The target is a YlxR domain-containing protein from Cyanophyceae.

Target sequence: MTKKNYRRCVSCGLIAPKNHFCRVVRNFPDHKITLDQGMGRSAYICPNSECIAIAKKKKRLGRALRTMVSAEIYEELKTRC

Starting antibody Fv, numbered sequentially along each chain: VH: EVQLVQSGAEVKKPGESLKISCKGSGYNFSHTSVGWVRQMPGKGLEWMGIIYLFVSVIRYSPSFQGQVTISADKSITTAYLQWSSLKASDTAMYYCARRSPLEYELAFDLWGQGTLVTVSS VL: DIVMTQTPLSSPVTLGQPASISCRSSQSLLDEFGDTKLSWLQQRPGQPPRLLIYEASNRASGVPDRFSGSGAGTDFTLKISRVEAEDVGVYYCMQSFQENITFGGGTKVEIK

Here is the predicted structure of the unmutated complex.
């Protein structure tokens, strides 16, 4: 059974409807990183401080998006906890 | 002092309901997950399901879907495992275990002492 | 589901001698971030399981250095370099690669 609107948290591995997560977008074509809005390669993460902390420590958003993700993005994610 | 403390042993008859508890202390309970594991007498470990406390999502093993209910009360840092109608085959040791996105990279790093459930007529 | 196969089922060992436990998964446990989603648990007689090794090779806090984990992909090994009396118990591998977590069948380590 395929769950079309389901995504996986890069940190805890939870698979749930995409509205459970913050969406981190590497925008096409400028590769600017935005949260929840934009068009391009995306990664999903729970709005949970431990999920955000391990993603920062292990650089999981950058690895998932195949681009550098700045400390400021991780700080903005923390405001969603 | 970081610990999971489970409710005491239970002796039940088939058809009775049961709710056992797992209380976490000494850490931020709501930022973690609690899994439940069954161990039948003389047997290995079986994963039953998990509650992701930070999003209040529950996931069951296919083998246990519809057989038990997992829940939690974050205000008292307690997770629960519940049967509506026990069977003799539910006789087992039941463990709760913490999984943290940050600590030990999602391993089950903290385990309760276990709750022995005996179901016999 | 990922099947986890442990060998041997029982490992009687003389005190001070090494023990080696094998775990094989039916598919790779290497995730897209390069992390290996395999853990080892110890269950002493009458006690709950205890985390020994996470991410295939990292010792959990308080675990003696006589315990070591190795392996990659589908083949994993737990070694005890010099077995002590307190190491008696059952050892389980566990995968957390999938949401549906599965355990190996266990390996009993005992003193002969």
């Amino acid at each position: 059974m395929t769950k079309k609107n389901y995504r996986r948290c890069v940190s805890c591995g939870l698979i749930a409807p995409k509205n459970h997560f913050c969406r981190v977008v590497r925008n096409f074509p400028d590769h600017k990183i935005t949260l929840d809005q934009g068009m391009g390669r995306s990664a999903y993460i729970c709005p949970n401080s431990e999920c955000i902390a391990i993603a920062k420590k292990k650089k999981r958003l950058g690895r998932a998006l195949r681009t550098m993700v700045s400390a400021e993005i991780y700080e903005e994610l923390k405001t969603r906890c | 002092e970081v610990q999971l403390v489970q409710s005491g042993a239970e002796v039940k008859k088939p058809g009775e309901s049961l709710k056992i508890s797992c209380k976490g202390s000494g850490y931020n309970f709501s930022h973690t997950s609690v899994g439940w594991v069954r161990q039948m007498p003389g047997k290995g470990l079986e994963w039953m399901g998990i509650i992701y406390l930070f999003v209040s999502v529950i996931r069951y093993s296919p083998s246990f879907q519809g057989q038990v209910t997992i829940s939690a009360d974050k205000s008292i840092t307690t997770a629960y495992l519940q049967w509506s109608s026990l069977k003799a085959s539910d006789t087992a040791m039941y463990y709760c275990a913490r999984r943290s996105p940050l600590e030990y990279e999602l391993a089950f790093d903290l385990w309760g002492q276990g709750t022995l459930v005996t179901v016999s007529s | 589901d990922i099947v986890m196969t442990q060998t041997p089922l029982s490992s009687p060992v003389t005190l001070g001698q090494p023990a080696s436990i094998s775990c094989r998964s039916s598919q790779s446990l290497l995730d897209e971030f390069g992390d290996t989603k395999l853990s080892w648990l110890q269950q002493r007689p009458g006690q709950p399981p205890r985390l020994l090794i996470y991410e295939a090779s990292n010792r959990a806090s308080g675990v003696p250095d006589r315990f070591s984990g190795s392996g990659a992909g589908t083949d994993f090994t737990l070694k005890i370099s010099r077995v002590e009396a307190e190491d008696v118990g059952v050892y389980y591998c566990m995968q957390s690669f999938q949401e549906n977590i599965t355990f190996g069948g266990g390996t009993k380590v005992e003193i002969k």

Every structure and effect here is a computer prediction, with no lab measurement behind it.

Round 1 swaps heavy-chain L106→F: a far worse binder, by prediction. The leucine rests against target C12, while the variant finds no reliable placement. The larger ring may fit poorly in these surroundings. The starting design remains the template, the best design so far.

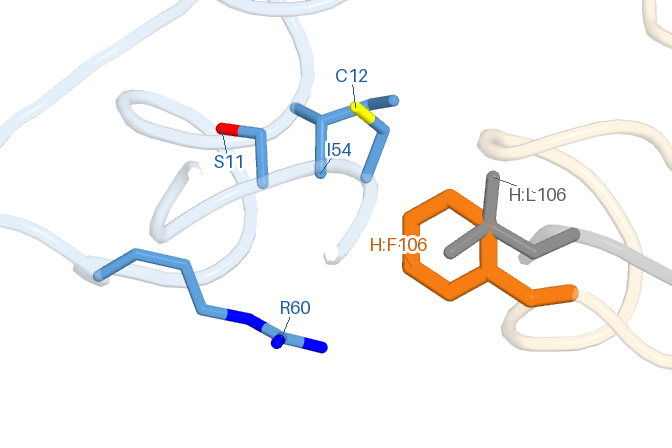
Heavy-chain L106→F near target C12 and R60, with the old side chain gray, the new one orange and target residues blue. These views use one predicted model apiece and draw its polar contacts as dashes; the description keeps to bonds found in a majority of the models.

Round 2 combines heavy-chain H31→F with light-chain E32→D, G34→Y and E99→K. Relative to the template, these greatly weaken the predicted association. Heavy-chain H31 and light-chain E99 hydrogen-bond to target S49 and the I15 backbone, respectively. Phenylalanine cannot offer histidine's polar contact, but without a dependable model of the variant, no one swap can be blamed.

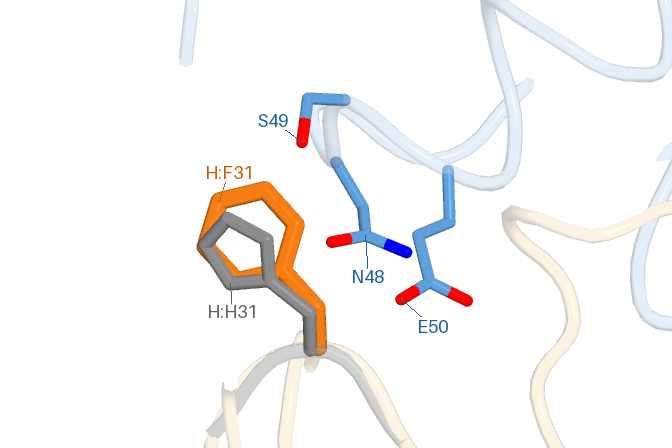
Heavy-chain H31→F, overlaid on the earlier pose, beside target S49 and E50.

Round 3 makes heavy-chain V57→I and P101→I plus light-chain E99→Q. With the template as the baseline, this raises predicted affinity. Heavy-chain I57 keeps target L14 and reaches H20. Heavy-chain I101 retains target C12, E50 and C51, adds I54, and forms a backbone hydrogen bond to E50, plausibly through the amide hydrogen that proline lacks. Light-chain Q99 preserves the bond to target I15. Although heavy-chain H31 and S100 let go of target E50, all three swaps enter the template.

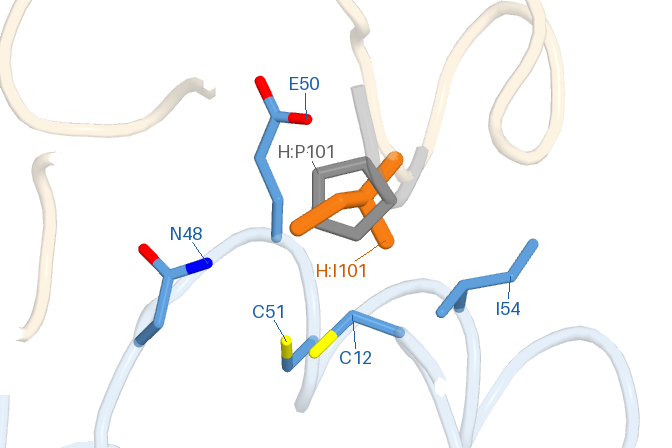
Heavy-chain P101→I among target C12, E50, C51 and I54.

Round 4 makes heavy-chain F54→W, R59→G and I101→Q. This variant is expected to bind less tightly than the template. Tryptophan keeps target C12, C46 and N48 but misses C51, glycine gives up arginine's bond to the target I15 backbone, and glutamine only grazes target E50. Losing isoleucine's nonpolar packing may contribute.

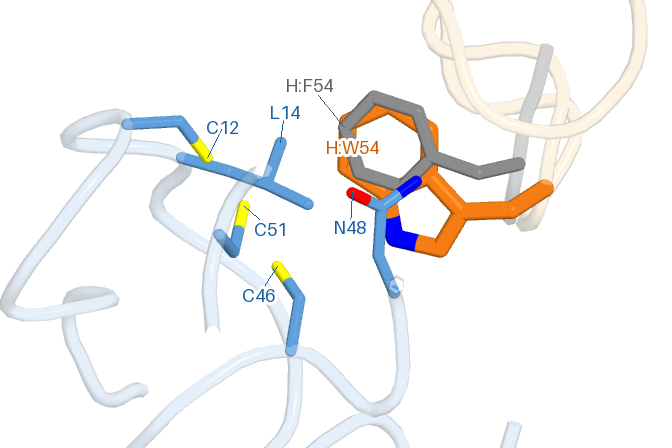
Heavy-chain F54→W near target C12, C46, N48 and C51.

Round 5 swaps heavy-chain F54→D, R59→F, I101→L and E105→D: a much poorer binder, as modelled. No trustworthy pose emerges. Aspartate puts a charge where a ring covered target C12, C46 and C51, which could be costly, though its effect is not isolated.

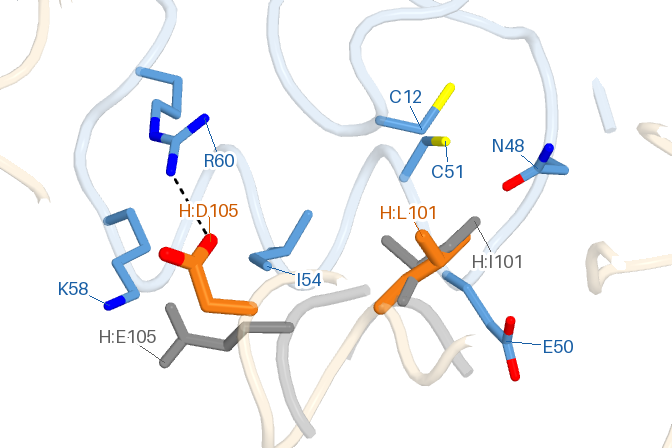
Heavy-chain I101→L and E105→D near target C12, E50, I54 and K58.

Round 6 makes heavy-chain S33→I. Relative to the template, it greatly strengthens the predicted association and is carried forward. Neither residue at this CDR-H1 position steadily touches the target, so contacts do not explain the gain. Isoleucine might brace neighboring loops.

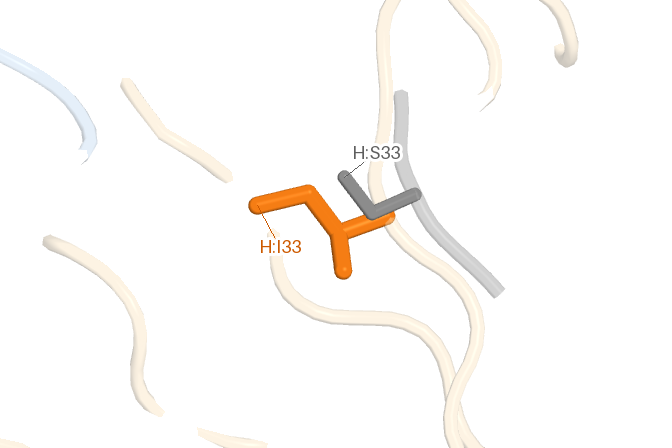
Heavy-chain S33→I, with no target residue close enough to draw.

Round 7 makes heavy-chain E105→P. Predicted affinity stays near the template's baseline. The glutamate's salt bridge to target K58 disappears, as do two CDR-H3 backbone bonds to target E50, and proline merely brushes target I54. Light-chain E55 now pairs with target K58, perhaps compensating. The template is unchanged.

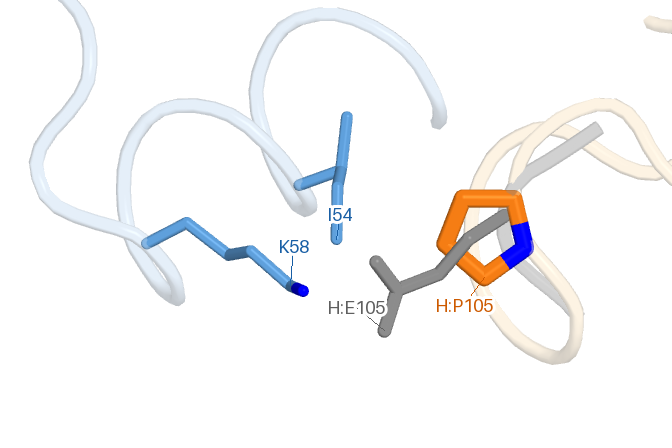
Heavy-chain E105→P beside target I54 and K58.

Round 8 makes light-chain D31→K, F33→P and D35→S. The variant is predicted to hold the target less tightly than the template does. Proline loses phenylalanine's contacts with target V10, R60, R63 and A64, serine loses aspartate's salt bridges to target K58 and R60, and lysine approaches the similarly charged target R8. New bridges from light-chain E32 to target R60 and R63 apparently cannot make up the difference on this basic surface.

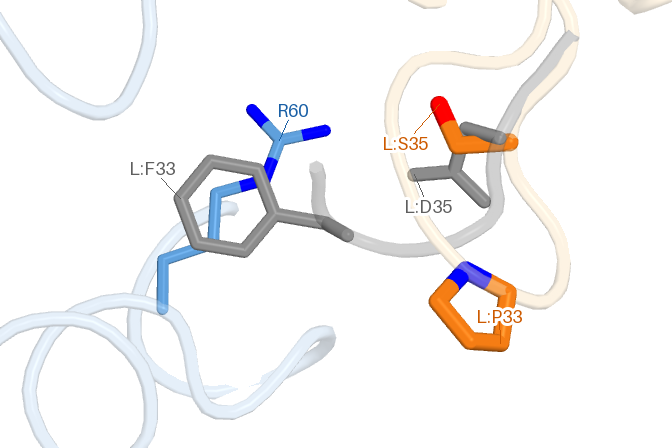
Light-chain F33→P and D35→S near target R60, with the old binder overlaid on the new pose.

Round 9 swaps heavy-chain Y52→A and light-chain D31→T and F33→R: a far weaker binder, as computed. The variant has no convincing placement. Two rings are gone, one from target C12 and L14, the other from beside target R60 and R63, where an incoming arginine could be repelled.

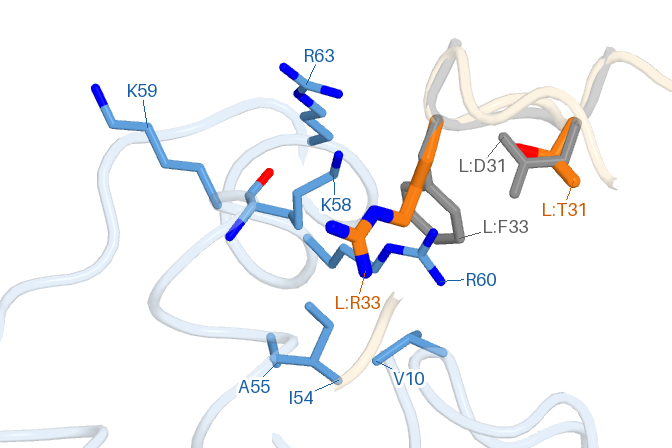
Light-chain F33→R and D31→T, overlaid on the earlier pose, near target V10, R60 and R63.

Round 10 makes heavy-chain I101→W. Relative to the template, it sharply weakens the modelled association. Tryptophan lies against target E50 and I54 but loses C12, C51 and the backbone bond to E50. Neighboring heavy-chain L102 also releases target E50. This lone swap suggests that the site suits a compact hydrophobic side chain and cannot house a double ring.

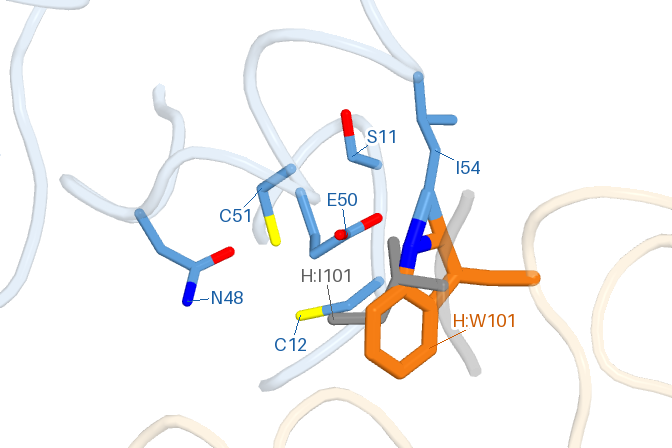
Heavy-chain I101→W near target C12, E50, C51 and I54.

Round 11 makes heavy-chain H31→K, F54→W, L102→Y and E105→P. Against the template baseline, predicted affinity rises, and all four are kept. Position 31 trades a hydrogen bond to target S49 for a backbone bond to target N48. Tyrosine leaves target E50 and stretches along the target helix over A53, I54 and now K57. Tryptophan covers target C12, C46 and N48, proline meets target I54, and light-chain E55 again takes over target K58. The proline alone was neutral and the tryptophan appeared in a losing set, so credit stays with the combination.

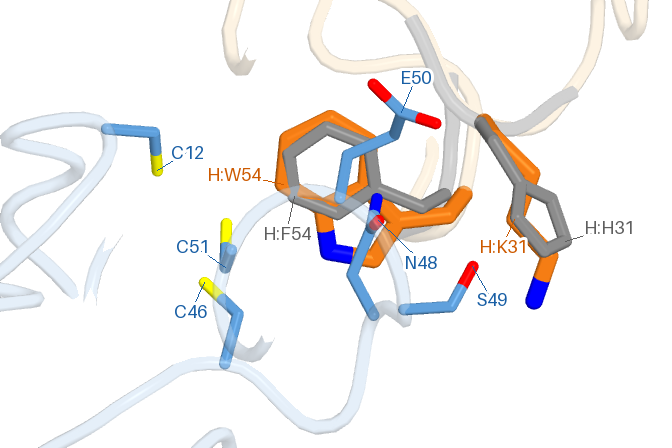
Heavy-chain F54→W and H31→K near target C12, C46, N48 and S49.

Round 12 combines heavy-chain K31→L and W54→M with light-chain F33→W and E55→D. This variant is expected to bind far less tightly than the template. The pose shifts. Methionine loses target C46, the new tryptophan keeps target V10 and A64 but leaves R60 and R63, and aspartate, perhaps too short, drops the bridge to target K58.

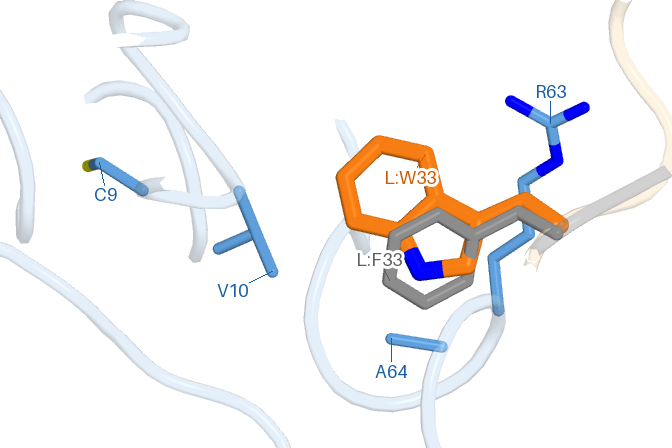
Light-chain F33→W near target V10, R63 and A64, with the old binder overlaid on the new pose.

Round 13 swaps heavy-chain K31→Y, W54→Y and Y102→W plus light-chain E55→K: a much worse binder in prediction. No reliable pose is available to explain it. One suspect is the charge reversal, which replaces a salt-bridge partner of target K58 with another lysine.

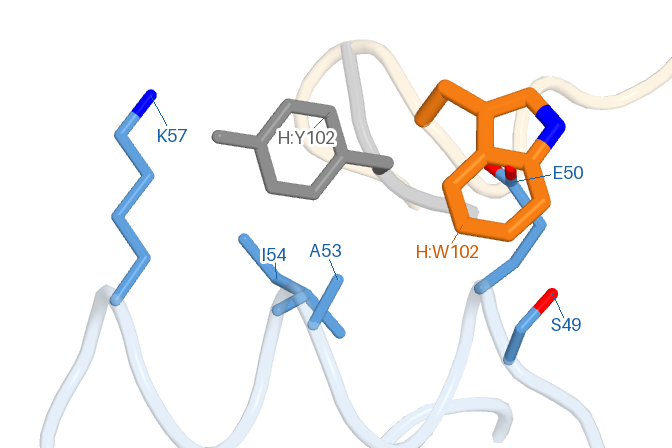
Heavy-chain Y102→W, overlaid on the earlier pose, beside target A53, I54 and K57.

Round 14 combines heavy-chain W54→T and I101→D with light-chain F33→M and F97→D. Relative to the template, the computed association weakens greatly. The antibody docks differently: heavy-chain D101 pairs with target R8 instead of covering C12, E50 and C51, and light-chain M33 lands on target R41 and S42. Replacing three packing residues together probably removes what held the original orientation.

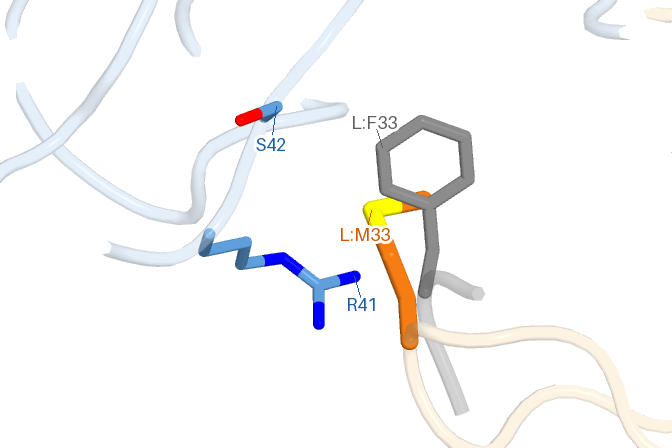
Light-chain F33→M near target R41 and S42, with the old binder overlaid on the new pose.

Round 15 combines heavy-chain L106→F with light-chain G34→Y and K37→W. Modelled affinity remains about at baseline, so the template stands. Phenylalanine leaves target C12, while tryptophan picks it up and removes a positive charge near target R60. Tyrosine only skims target R63. The heavy-chain swap that was so costly in round 1 is tolerated here, possibly thanks to its companions or the updated template.

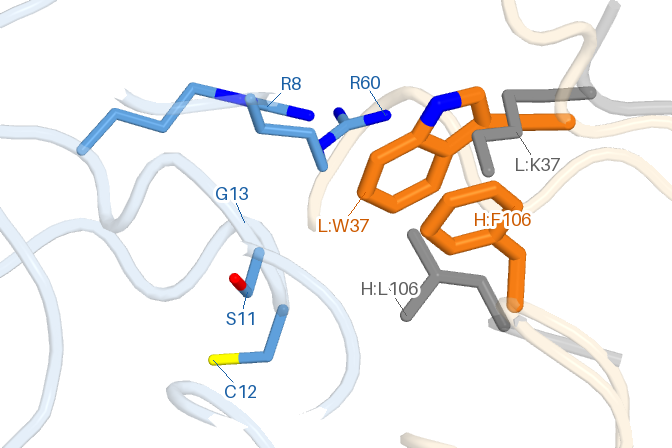
Light-chain K37→W and heavy-chain L106→F near target S11, C12 and R60.

Round 16 makes heavy-chain Y102→K. The variant is expected to bind about as well as the template and is not adopted. Lysine lies against target E50 and A53, whereas tyrosine covered A53, I54 and K57. The ring therefore seems dispensable.

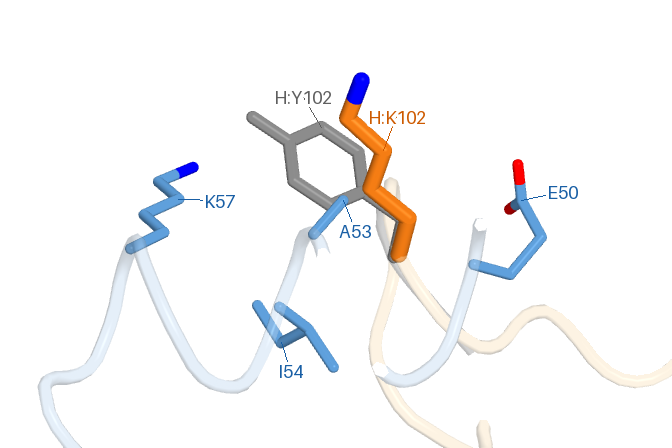
Heavy-chain Y102→K beside target E50, A53, I54 and K57.

Round 17 swaps heavy-chain Y102→S and L106→G plus light-chain K37→R: a roughly neutral change, by prediction. Serine exchanges tyrosine's helix contacts for packing and a hydrogen bond at target E50, glycine abandons target C12, and arginine keeps a positive charge near target R60. Neither heavy-chain position seems to need bulk in this combination, and the template stays.

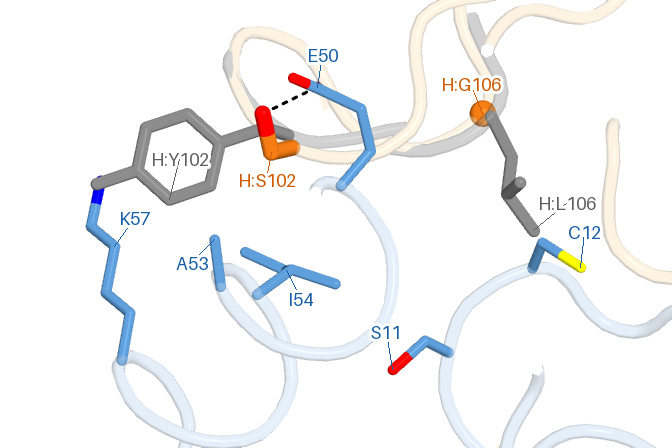
Heavy-chain Y102→S and L106→G near target C12, E50 and I54.

Round 18 combines heavy-chain K31→N with light-chain D31→R and F97→L. Relative to the template, the predicted association is far weaker. Asparagine keeps the backbone bond to target N48 and adds a hydrogen bond to S49, while leucine hardly reaches target R8. However, arginine sits near target R60, and light-chain D35 and E55 both lose their bridges to target K58. Disrupted charge pairing probably outweighs the added bond.

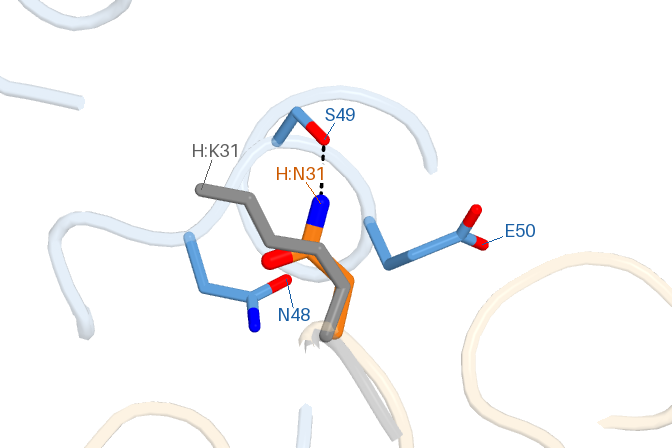
Heavy-chain K31→N beside target N48, S49 and E50.

The best design is the round 11 template, predicted to bind far better than the start. It carries heavy-chain H31→K, S33→I, F54→W, V57→I, P101→I, L102→Y and E105→P, plus light-chain E99→Q.

Final sequence: VH: EVQLVQSGAEVKKPGESLKISCKGSGYNFSKTIVGWVRQMPGKGLEWMGIIYLWVSIIRYSPSFQGQVTISADKSITTAYLQWSSLKASDTAMYYCARRSIYEYPLAFDLWGQGTLVTVSS VL: DIVMTQTPLSSPVTLGQPASISCRSSQSLLDEFGDTKLSWLQQRPGQPPRLLIYEASNRASGVPDRFSGSGAGTDFTLKISRVEAEDVGVYYCMQSFQQNITFGGGTKVEIK

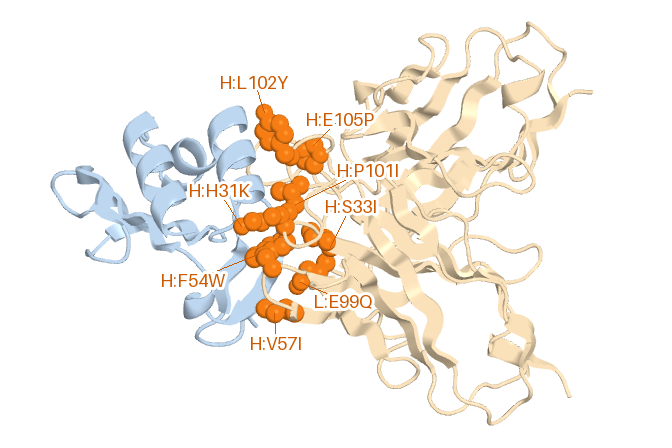
The final complex, with the target pale blue, the binder pale orange and side chains that differ from the start as orange spheres.

The predictions favor nonpolar cover around target C12, L14, C46 and C51, supplied by aromatic rings at heavy-chain 52 and 54 and isoleucines at heavy-chain 57 and 101. They also favor heavy-chain I33, the only single swap to give a gain, despite its lack of steady contact. On the target's basic face, they favor light-chain F33 against target V10, R60, R63 and A64, with acidic light-chain D35 and E55 pairing with target K58, though this evidence comes from grouped swaps. Heavy-chain 102 and 105 are more permissive, and heavy-chain 106 depends on context.

The predictions disfavor tryptophan at heavy-chain 101, along with combinations that put charged or polar side chains over the target's cysteines, replace light-chain F33, or add positive charge near target K58, R60 and R63.